# Tuning a nanobody against a bacterial tetratricopeptide repeat protein

The target is a bacterial tetratricopeptide repeat-containing protein, or possibly one domain of it.

Target sequence: MEKRLAMLENLTSSGKADAFAWYALALEYKSKGRIDDALQTFSTLRDKDPGYIPMYLMAGSMLVEAGREDEARTWLHDGIERASAAGNAHARDEMTALLESIA

The site is mostly helical. It runs from the target's charged K3 and R4, past M7, N10 and L11, over a largely hydrophobic patch at F20, Y23, A24 and L27, and on to P54, L57 and E94. Loops add K16, D18 and Y52.

Starting nanobody: EVQLVESGGGVVQPGGSLRLSCAASGFQGGIGIVYWYRQAAGIERELIASIHDDDFPQYVDSVKGRFTISRDNSENTMYLQMNSLRAEDTGLYYCTALSHYVFGPYHGFVDYWGQGTLVTVSS

Here is the predicted structure of the unmutated complex.
Amino acid sequence: MEKRLAMLENLTSSGKADAFAWYALALEYKSKGRIDDALQTFSTLRDKDPGYIPMYLMAGSMLVEAGREDEARTWLHDGIERASAAGNAHARDEMTALLESIA
Amino acid sequence: EVQLVESGGGVVQPGGSLRLSCAASGFQGGIGIVYWYRQAAGIERELIASIHDDDFPQYVDSVKGRFTISRDNSENTMYLQMNSLRAEDTGLYYCTALSHYVFGPYHGFVDYWGQGTLVTVSS
Repeated sequence: MEKRLAMLENLTSSGKADAFAWYALALEYKSKGRIDDALQTFSTLRDKDPGYIPMYLMAGSMLVEAGREDEARTWLHDGIERASAAGNAHARDEMTALLESIA
Repeated sequence: EVQLVESGGGVVQPGGSLRLSCAASGFQGGIGIVYWYRQAAGIERELIASIHDDDFPQYVDSVKGRFTISRDNSENTMYLQMNSLRAEDTGLYYCTALSHYVFGPYHGFVDYWGQGTLVTVSS
């Protein structure tokens, strides 16, 4: 049933979408195996809120699972820089571990 | 561990009301989106309502105007107020959620189904 995706698309087109709403939509595409739709949605979120650190981990993780490791390295590297600048050691360390797992 | 436990189901007459609760634990960063599903016998689970934070409720047509989704962020408890119940509303009701925080083992969208809470509308 595609109703959850439709509700998230309604939310992101409503004018009330925050970064979390776009993030939730990207996760829904990812959960359905729609990797390119998810990546486009993460890219839209990045344009709107490049400081939304969770998207870098999830986009990177998705790309690793899809075997798209060069793209994953770019997302994770950018996420590590953002997490470091924000003093978010937990997010930085998780993304670093994932990046090292494909190095 | 993230857990969502549904309660408040029961037996009601057509036209009656029930208020379902969904108690959350183990979520980091609070809950961002709540979903309610129901499942009648022999049918796949159906999404019936969602709410982003506590602002932007959405409903499927079959429950719109009769059901109200809400949440209490201070208690990590989410609610579904069901009014004007019909025989077709009979089923097991489940909640799911997506957390604002996704780092570490306690993150958001959890694709598990507990036992649910049973709503029976006698016809």

All structures and outcomes here come from computational prediction, so real binding may differ. Numbering is sequential along each chain, with no antibody scheme. Every swap is in the nanobody, and each round is built on and compared with the current lead, the best design so far.

Round 1. S50→D + F103→L ranks lower than the starting design. In CDR3, the smaller leucine still meets target H90 and A91 but no longer reaches I53, P54 or L57, and the binder's V102 loses P54 too. Framework D50 presses a charge against the target's nonpolar M7. Either change could be costly.

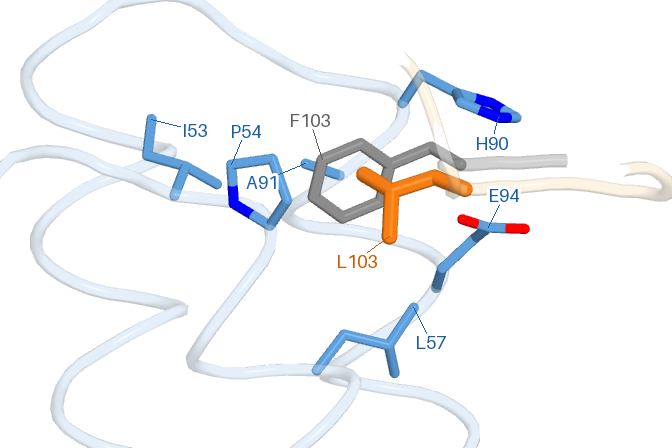
F103→L near target I53, P54, L57, H90 and A91, with the old side chain in gray, the new one in orange and target residues in blue. Only one of the repeated predictions is pictured each time, with dashes for its possible hydrogen bonds; the discussion ignores those that don't recur across predictions.

Round 2. F103→W + F109→L is predicted to boost binding and becomes the current lead. F109 has no stable partner, whereas leucine settles among target F20, Y23, A24 and L27. W103 gives up target L57 and H90, and the binder's G104 loses its backbone hydrogen bond to E94. Filling the hydrophobic patch plausibly outweighs those losses, though neither swap is tested alone.

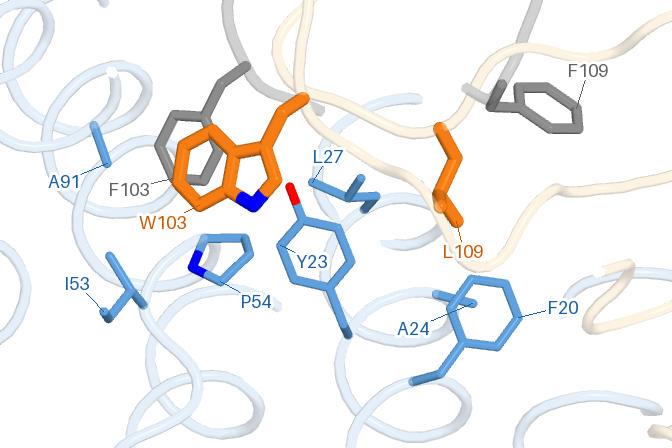
F103→W + F109→L with target F20, Y23, A24, L27, I53, P54 and A91.

Round 3. L98→I + H107→N scores below the current lead. Either side chain at 98 rests on target F20. H107 lies against target L57 and hydrogen-bonds to E94, while the shorter asparagine only grazes M58. The binder's Y37 also loses its hydrogen bond to target R4.

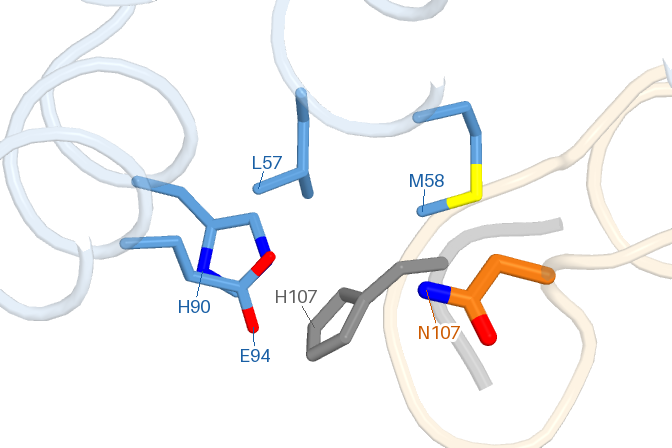
H107→N beside target L57, M58 and E94.

Round 4. G32→E + L109→H is expected to give a much weaker binder. The polar histidine keeps only L27 of the target's hydrophobic patch. In CDR1, glutamate gains contact with target F20 but brings a negative charge close to D18. Lost packing and repulsion may both contribute, despite a new hydrogen bond from the binder's H100 to target Y52.

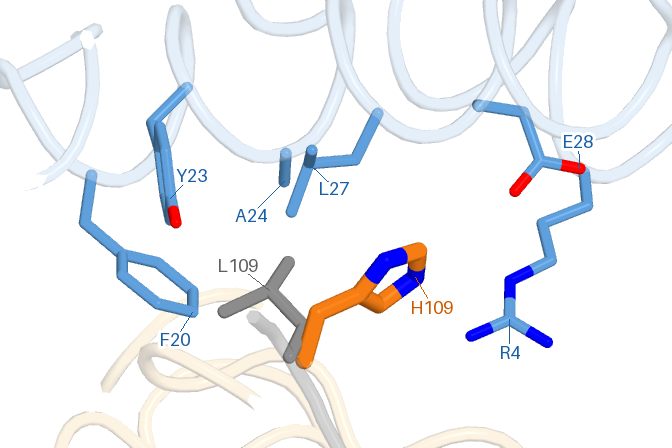
L109→H with target F20, Y23, A24 and L27.

Round 5. Q58→Y + V102→Q ranks far lower. In CDR2, glutamine's amide hydrogen-bonds to target N10 and the backbone of M7; tyrosine leans on M7 but makes neither bond. Q102 loses valine's hold on target Y23 and P54. The whole nanobody shifts, and its D55 no longer forms a salt bridge with target K16.

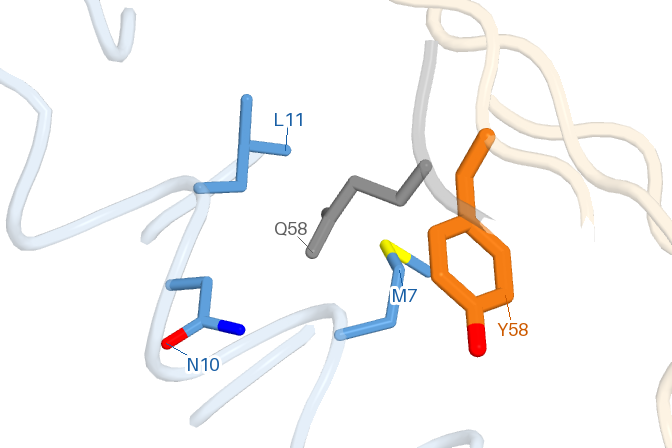
Q58→Y next to target M7, N10 and L11.

Round 6. S99→V + H107→V scores above the current lead, and both swaps carry forward. Position 99 only brushes target F20, before and after. V107 gives up the hydrogen bond to target E94, bonds to Y23 through its backbone, and sits against P54 and L57. The binder's H100 gains target Y52 and P54, while its V102 leaves Y23 and P54. The benefit may lie in how the loop resettles.

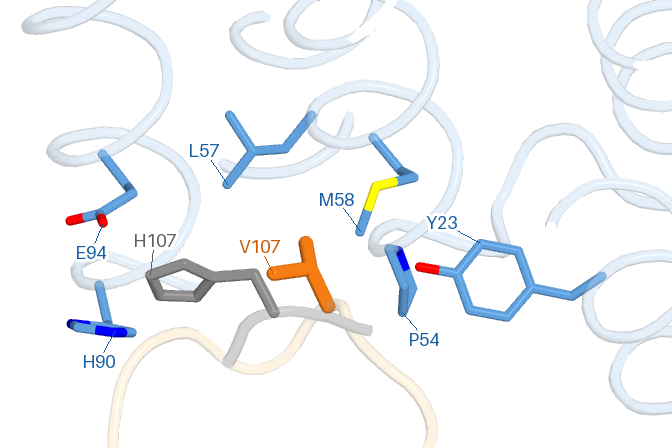
H107→V among target Y23, P54, L57 and E94.

Round 7. H100→M + G108→P is predicted to diminish binding. Methionine stays against target Y23, Y52 and P54, but loses F20 and histidine's hydrogen bond to Y52. Proline finds no lasting partner and may constrain a loop that glycine leaves flexible. The binder's L98 also slips off F20.

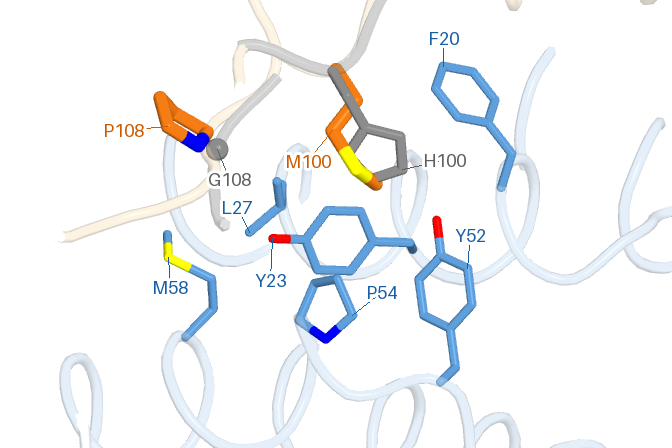
H100→M + G108→P with target F20, Y23, Y52, P54 and M58.

Round 8. I33→G + G104→H scores far below the current lead. The variant cannot be placed reliably on the target, so its contacts are unknown. Glycine removes a side chain that rests on target F20, while histidine adds bulk near H90, and either might unseat the nanobody.

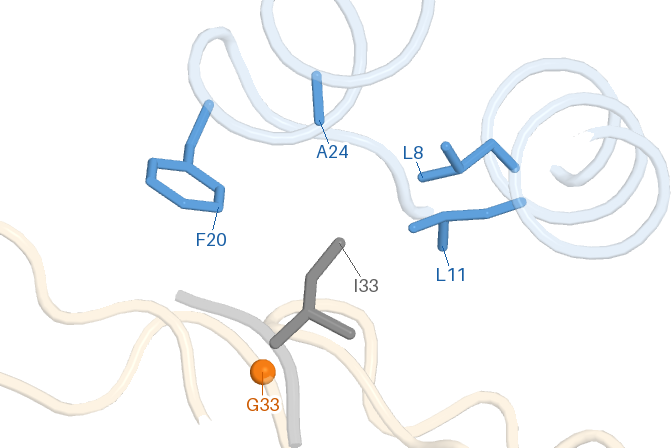
I33→G, overlaid on the earlier design's pose, near target L8, L11, F20 and A24.

Round 9. I33→M + V107→W is predicted to be harmless but no real gain, so the current lead stays. Methionine keeps target F20 and adds L11. Tryptophan loses target P54 but retains L57 and the hydrogen bond to Y23. That bond uses the binder's backbone, which may be why it survives such a change in size.

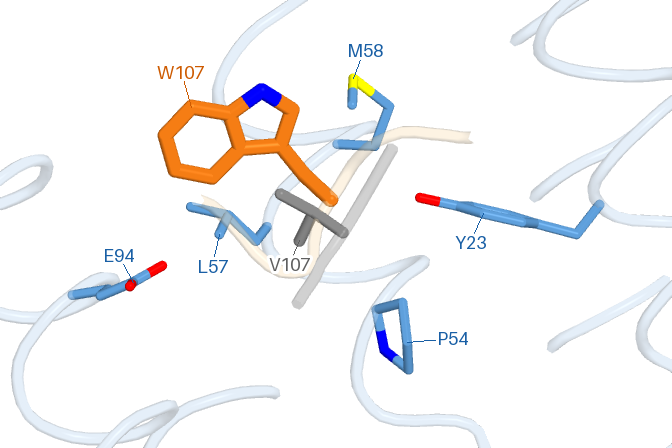
V107→W beside target Y23, P54 and L57.

Round 10. G32→V + F56→Y ranks far lower. Locally both look reasonable: valine meets target F20, and tyrosine keeps phenylalanine's contacts while adding a hydrogen bond to the backbone of target N10. However, the binder's I33 and L98 both lose F20, suggesting that a side chain at 32 may disturb the packing around that ring.

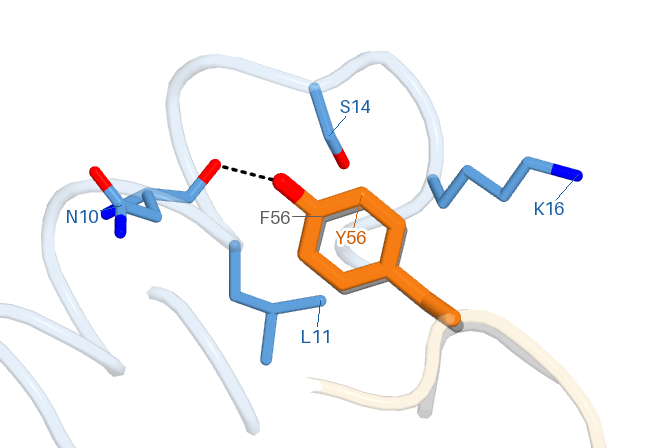
F56→Y with target N10, L11, S14 and K16.

Round 11. Y35→T + V99→I is predicted to be harmful. Tyrosine's ring lies against target R4, a common pairing for arginine, whereas the short threonine merely skims M7. Position 99 still hardly reaches target F20. Elsewhere, the binder's W103 gains target L57 and its H100 loses P54.

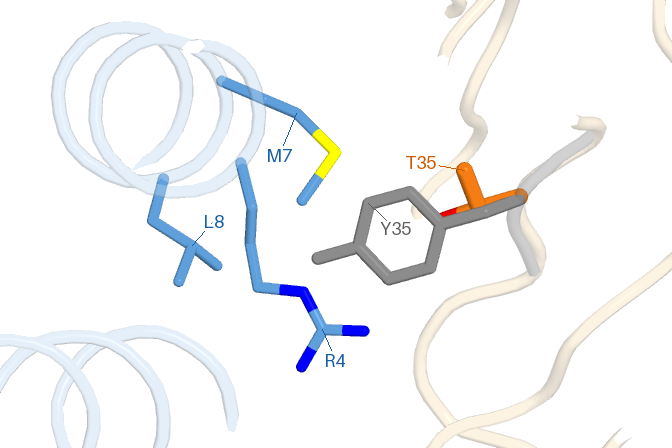
Y35→T near target R4, M7 and L8.

Round 12. With G32→F + D111→T, the nanobody is expected to be a far weaker binder. No dependable binding arrangement emerges. Threonine cannot replace D111's salt bridge to target R4, and phenylalanine may crowd target F20, which even glycine already grazes.

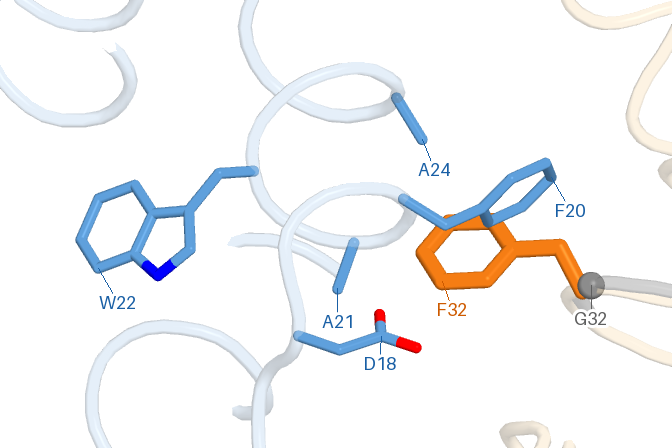
G32→F, laid onto the earlier design's pose, beside target D18, F20 and A21.

Round 13. Q58→R + L98→Y is predicted to diminish binding sharply. The variant's position is too uncertain to read contacts from. Arginine may be too long to reproduce glutamine's hydrogen bonds to target M7 and N10, and tyrosine may be too bulky for leucine's place against F20.

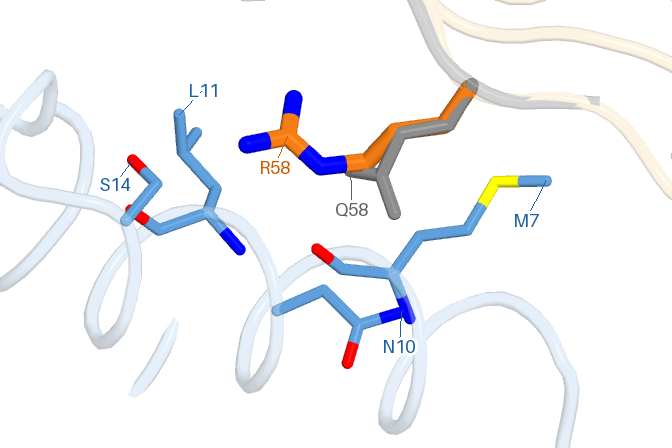
Q58→R, superimposed on the earlier design's pose, with target M7, N10, L11 and S14.

Round 14. I33→L + F56→Y scores below the current lead. L33 keeps target F20, though the binder's L98 loses it. Y56 again hydrogen-bonds to the backbone of target N10, this time letting go of K16. In neither pairing does that extra bond come with a higher rank.

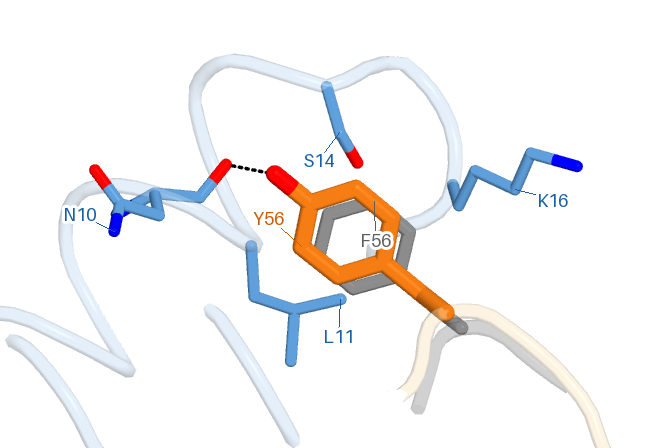
F56→Y alongside target N10, L11, S14 and K16.

Round 15. Q58→G + V99→W ranks far lower, with no trustworthy placement on the target. Glycine has no side chain to bond with target M7 and N10. Tryptophan puts a large ring where valine scarcely meets target F20, and could distort CDR3.

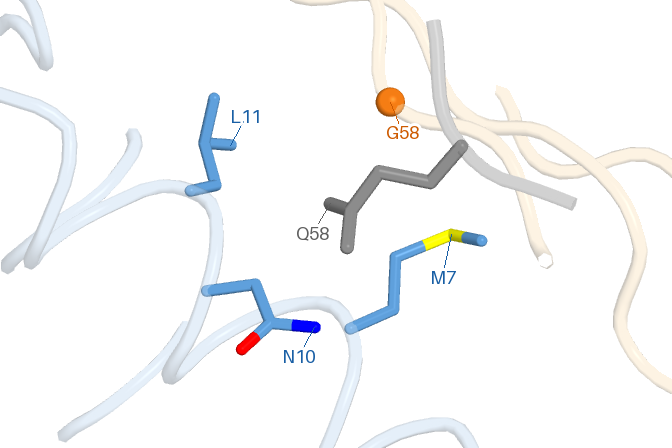
Q58→G near target M7, N10 and L11.

Round 16. F56→N + L109→I is predicted to be very harmful. F56 covers target N10, L11, S14 and K16, while asparagine only brushes L11. Isoleucine, branched closer to the backbone than leucine, keeps target A24 and L27 but misses F20 and Y23. The binder also loses D55's salt bridge to K16 and H100's hydrogen bond to Y52.

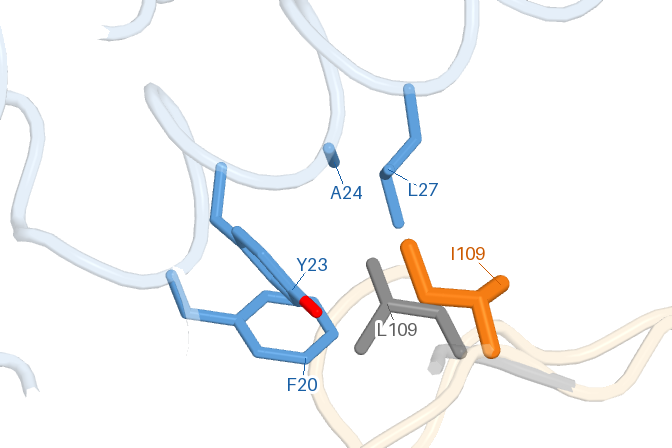
L109→I with target F20, Y23, A24 and L27.

Round 17. Y35→F + W103→F ranks higher and takes over as the current lead. F35 still lies against target R4, so that contact needs no hydroxyl. By now W103 has no stable partner, and neither does the phenylalanine replacing it. Nearby, the binder's P105 gains target L57 and E94 and its Y106 gains L57, while H100 loses packing on Y52 and P54. The benefit may be indirect, through the shape of CDR3.

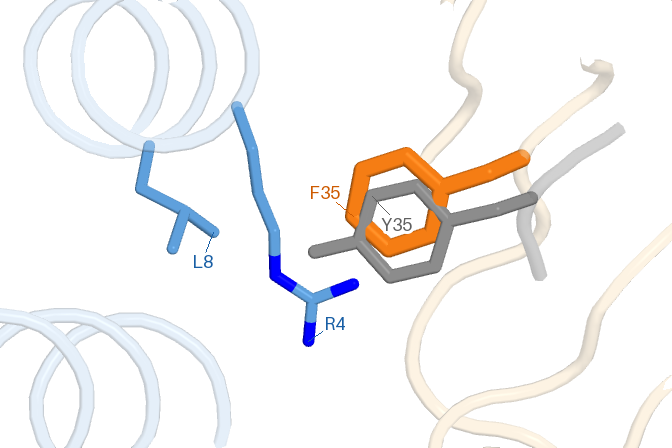
Y35→F beside target R4 and L8.

Round 18. I33→L + F56→N is expected to make a weaker binder. Leucine preserves the contact with target F20, but asparagine holds only L11, giving up N10, S14 and K16. Losing the broad aromatic surface is the visible change, though leucine may share the cost.

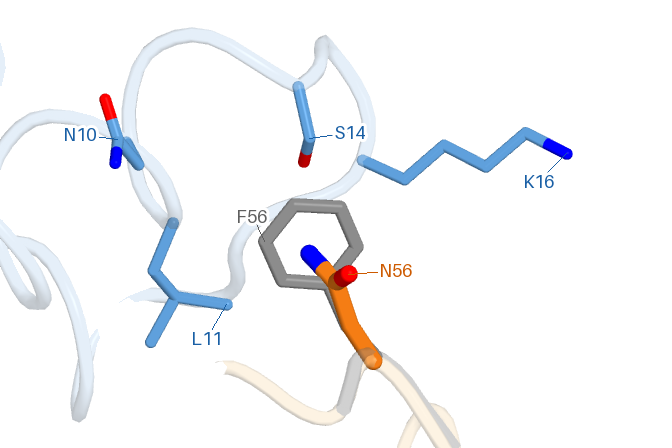
F56→N with target N10, L11, S14 and K16.

Round 19. I33→M + Y106→F scores far below the current lead. Y106 rests on target L57, M58 and S61, while phenylalanine holds none of them steadily, and the binder's P105 loses L57 as well. Methionine leaves target F20 for L8 and L11. Its tolerance in round 9 casts suspicion on F106, but methionine keeps F20 in that round, so both swaps may matter here.

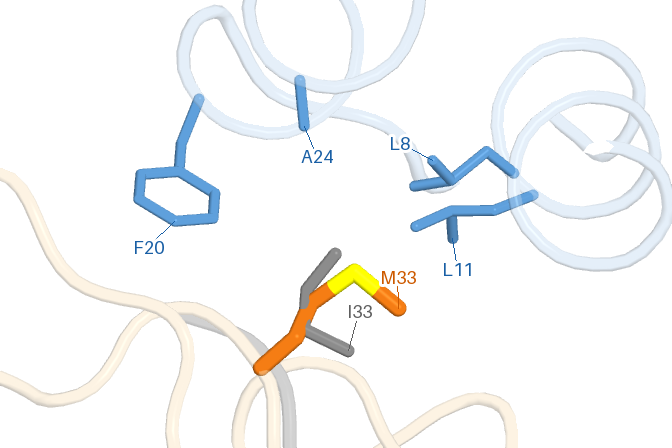
I33→M among target L8, L11, F20 and A24.

The best design overall comes from round 17. It ranks far higher than the start, and its interface is predicted with confidence. It carries Y35→F + S99→V + H107→V + F109→L, with position 103 back at phenylalanine.

Final nanobody: EVQLVESGGGVVQPGGSLRLSCAASGFQGGIGIVFWYRQAAGIERELIASIHDDDFPQYVDSVKGRFTISRDNSENTMYLQMNSLRAEDTGLYYCTALVHYVFGPYVGLVDYWGQGTLVTVSS

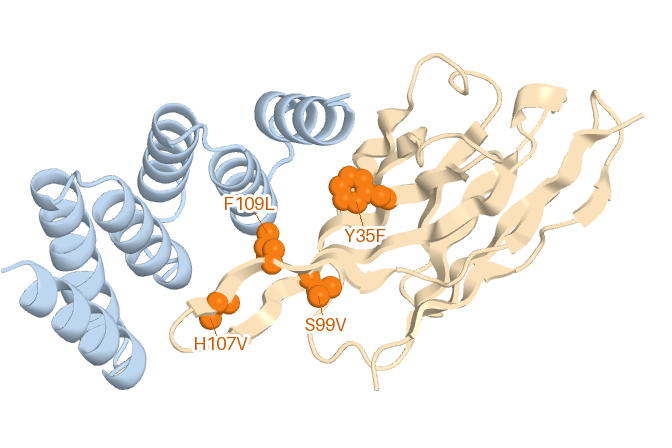
The final complex, with the target in pale blue, the nanobody in pale orange and side chains that differ from the start as orange spheres.

Against this target, the predictions favor closely fitted hydrophobic side chains around F20. The binder's L109 spans that ring and target Y23, A24 and L27, supported by its own I33 and L98, while its H100 adds a hydrogen bond to Y52. Along the target's first helix, they favor a binder with glutamine at 58 to bond with M7 and N10, phenylalanine at 56 over L11, and an aromatic ring at 35 against R4. The binder's acidic E46 and D111 pair with target K3 and R4, with its nonpolar L47 and V60 alongside. At the other end, binder P105, Y106 and V107 cover the surface around target P54 and L57, and position 107 appears to tolerate a larger hydrophobic side chain.

Because the swaps come in pairs, the warnings are inferences. The predictions consistently disfavor variants that replace the binder's Q58 or F56, or add a side chain at G32. They also argue against histidine or isoleucine at 109, a short side chain at 35, a new negative charge at 32 near target D18, and changes that pull position 106 off the target.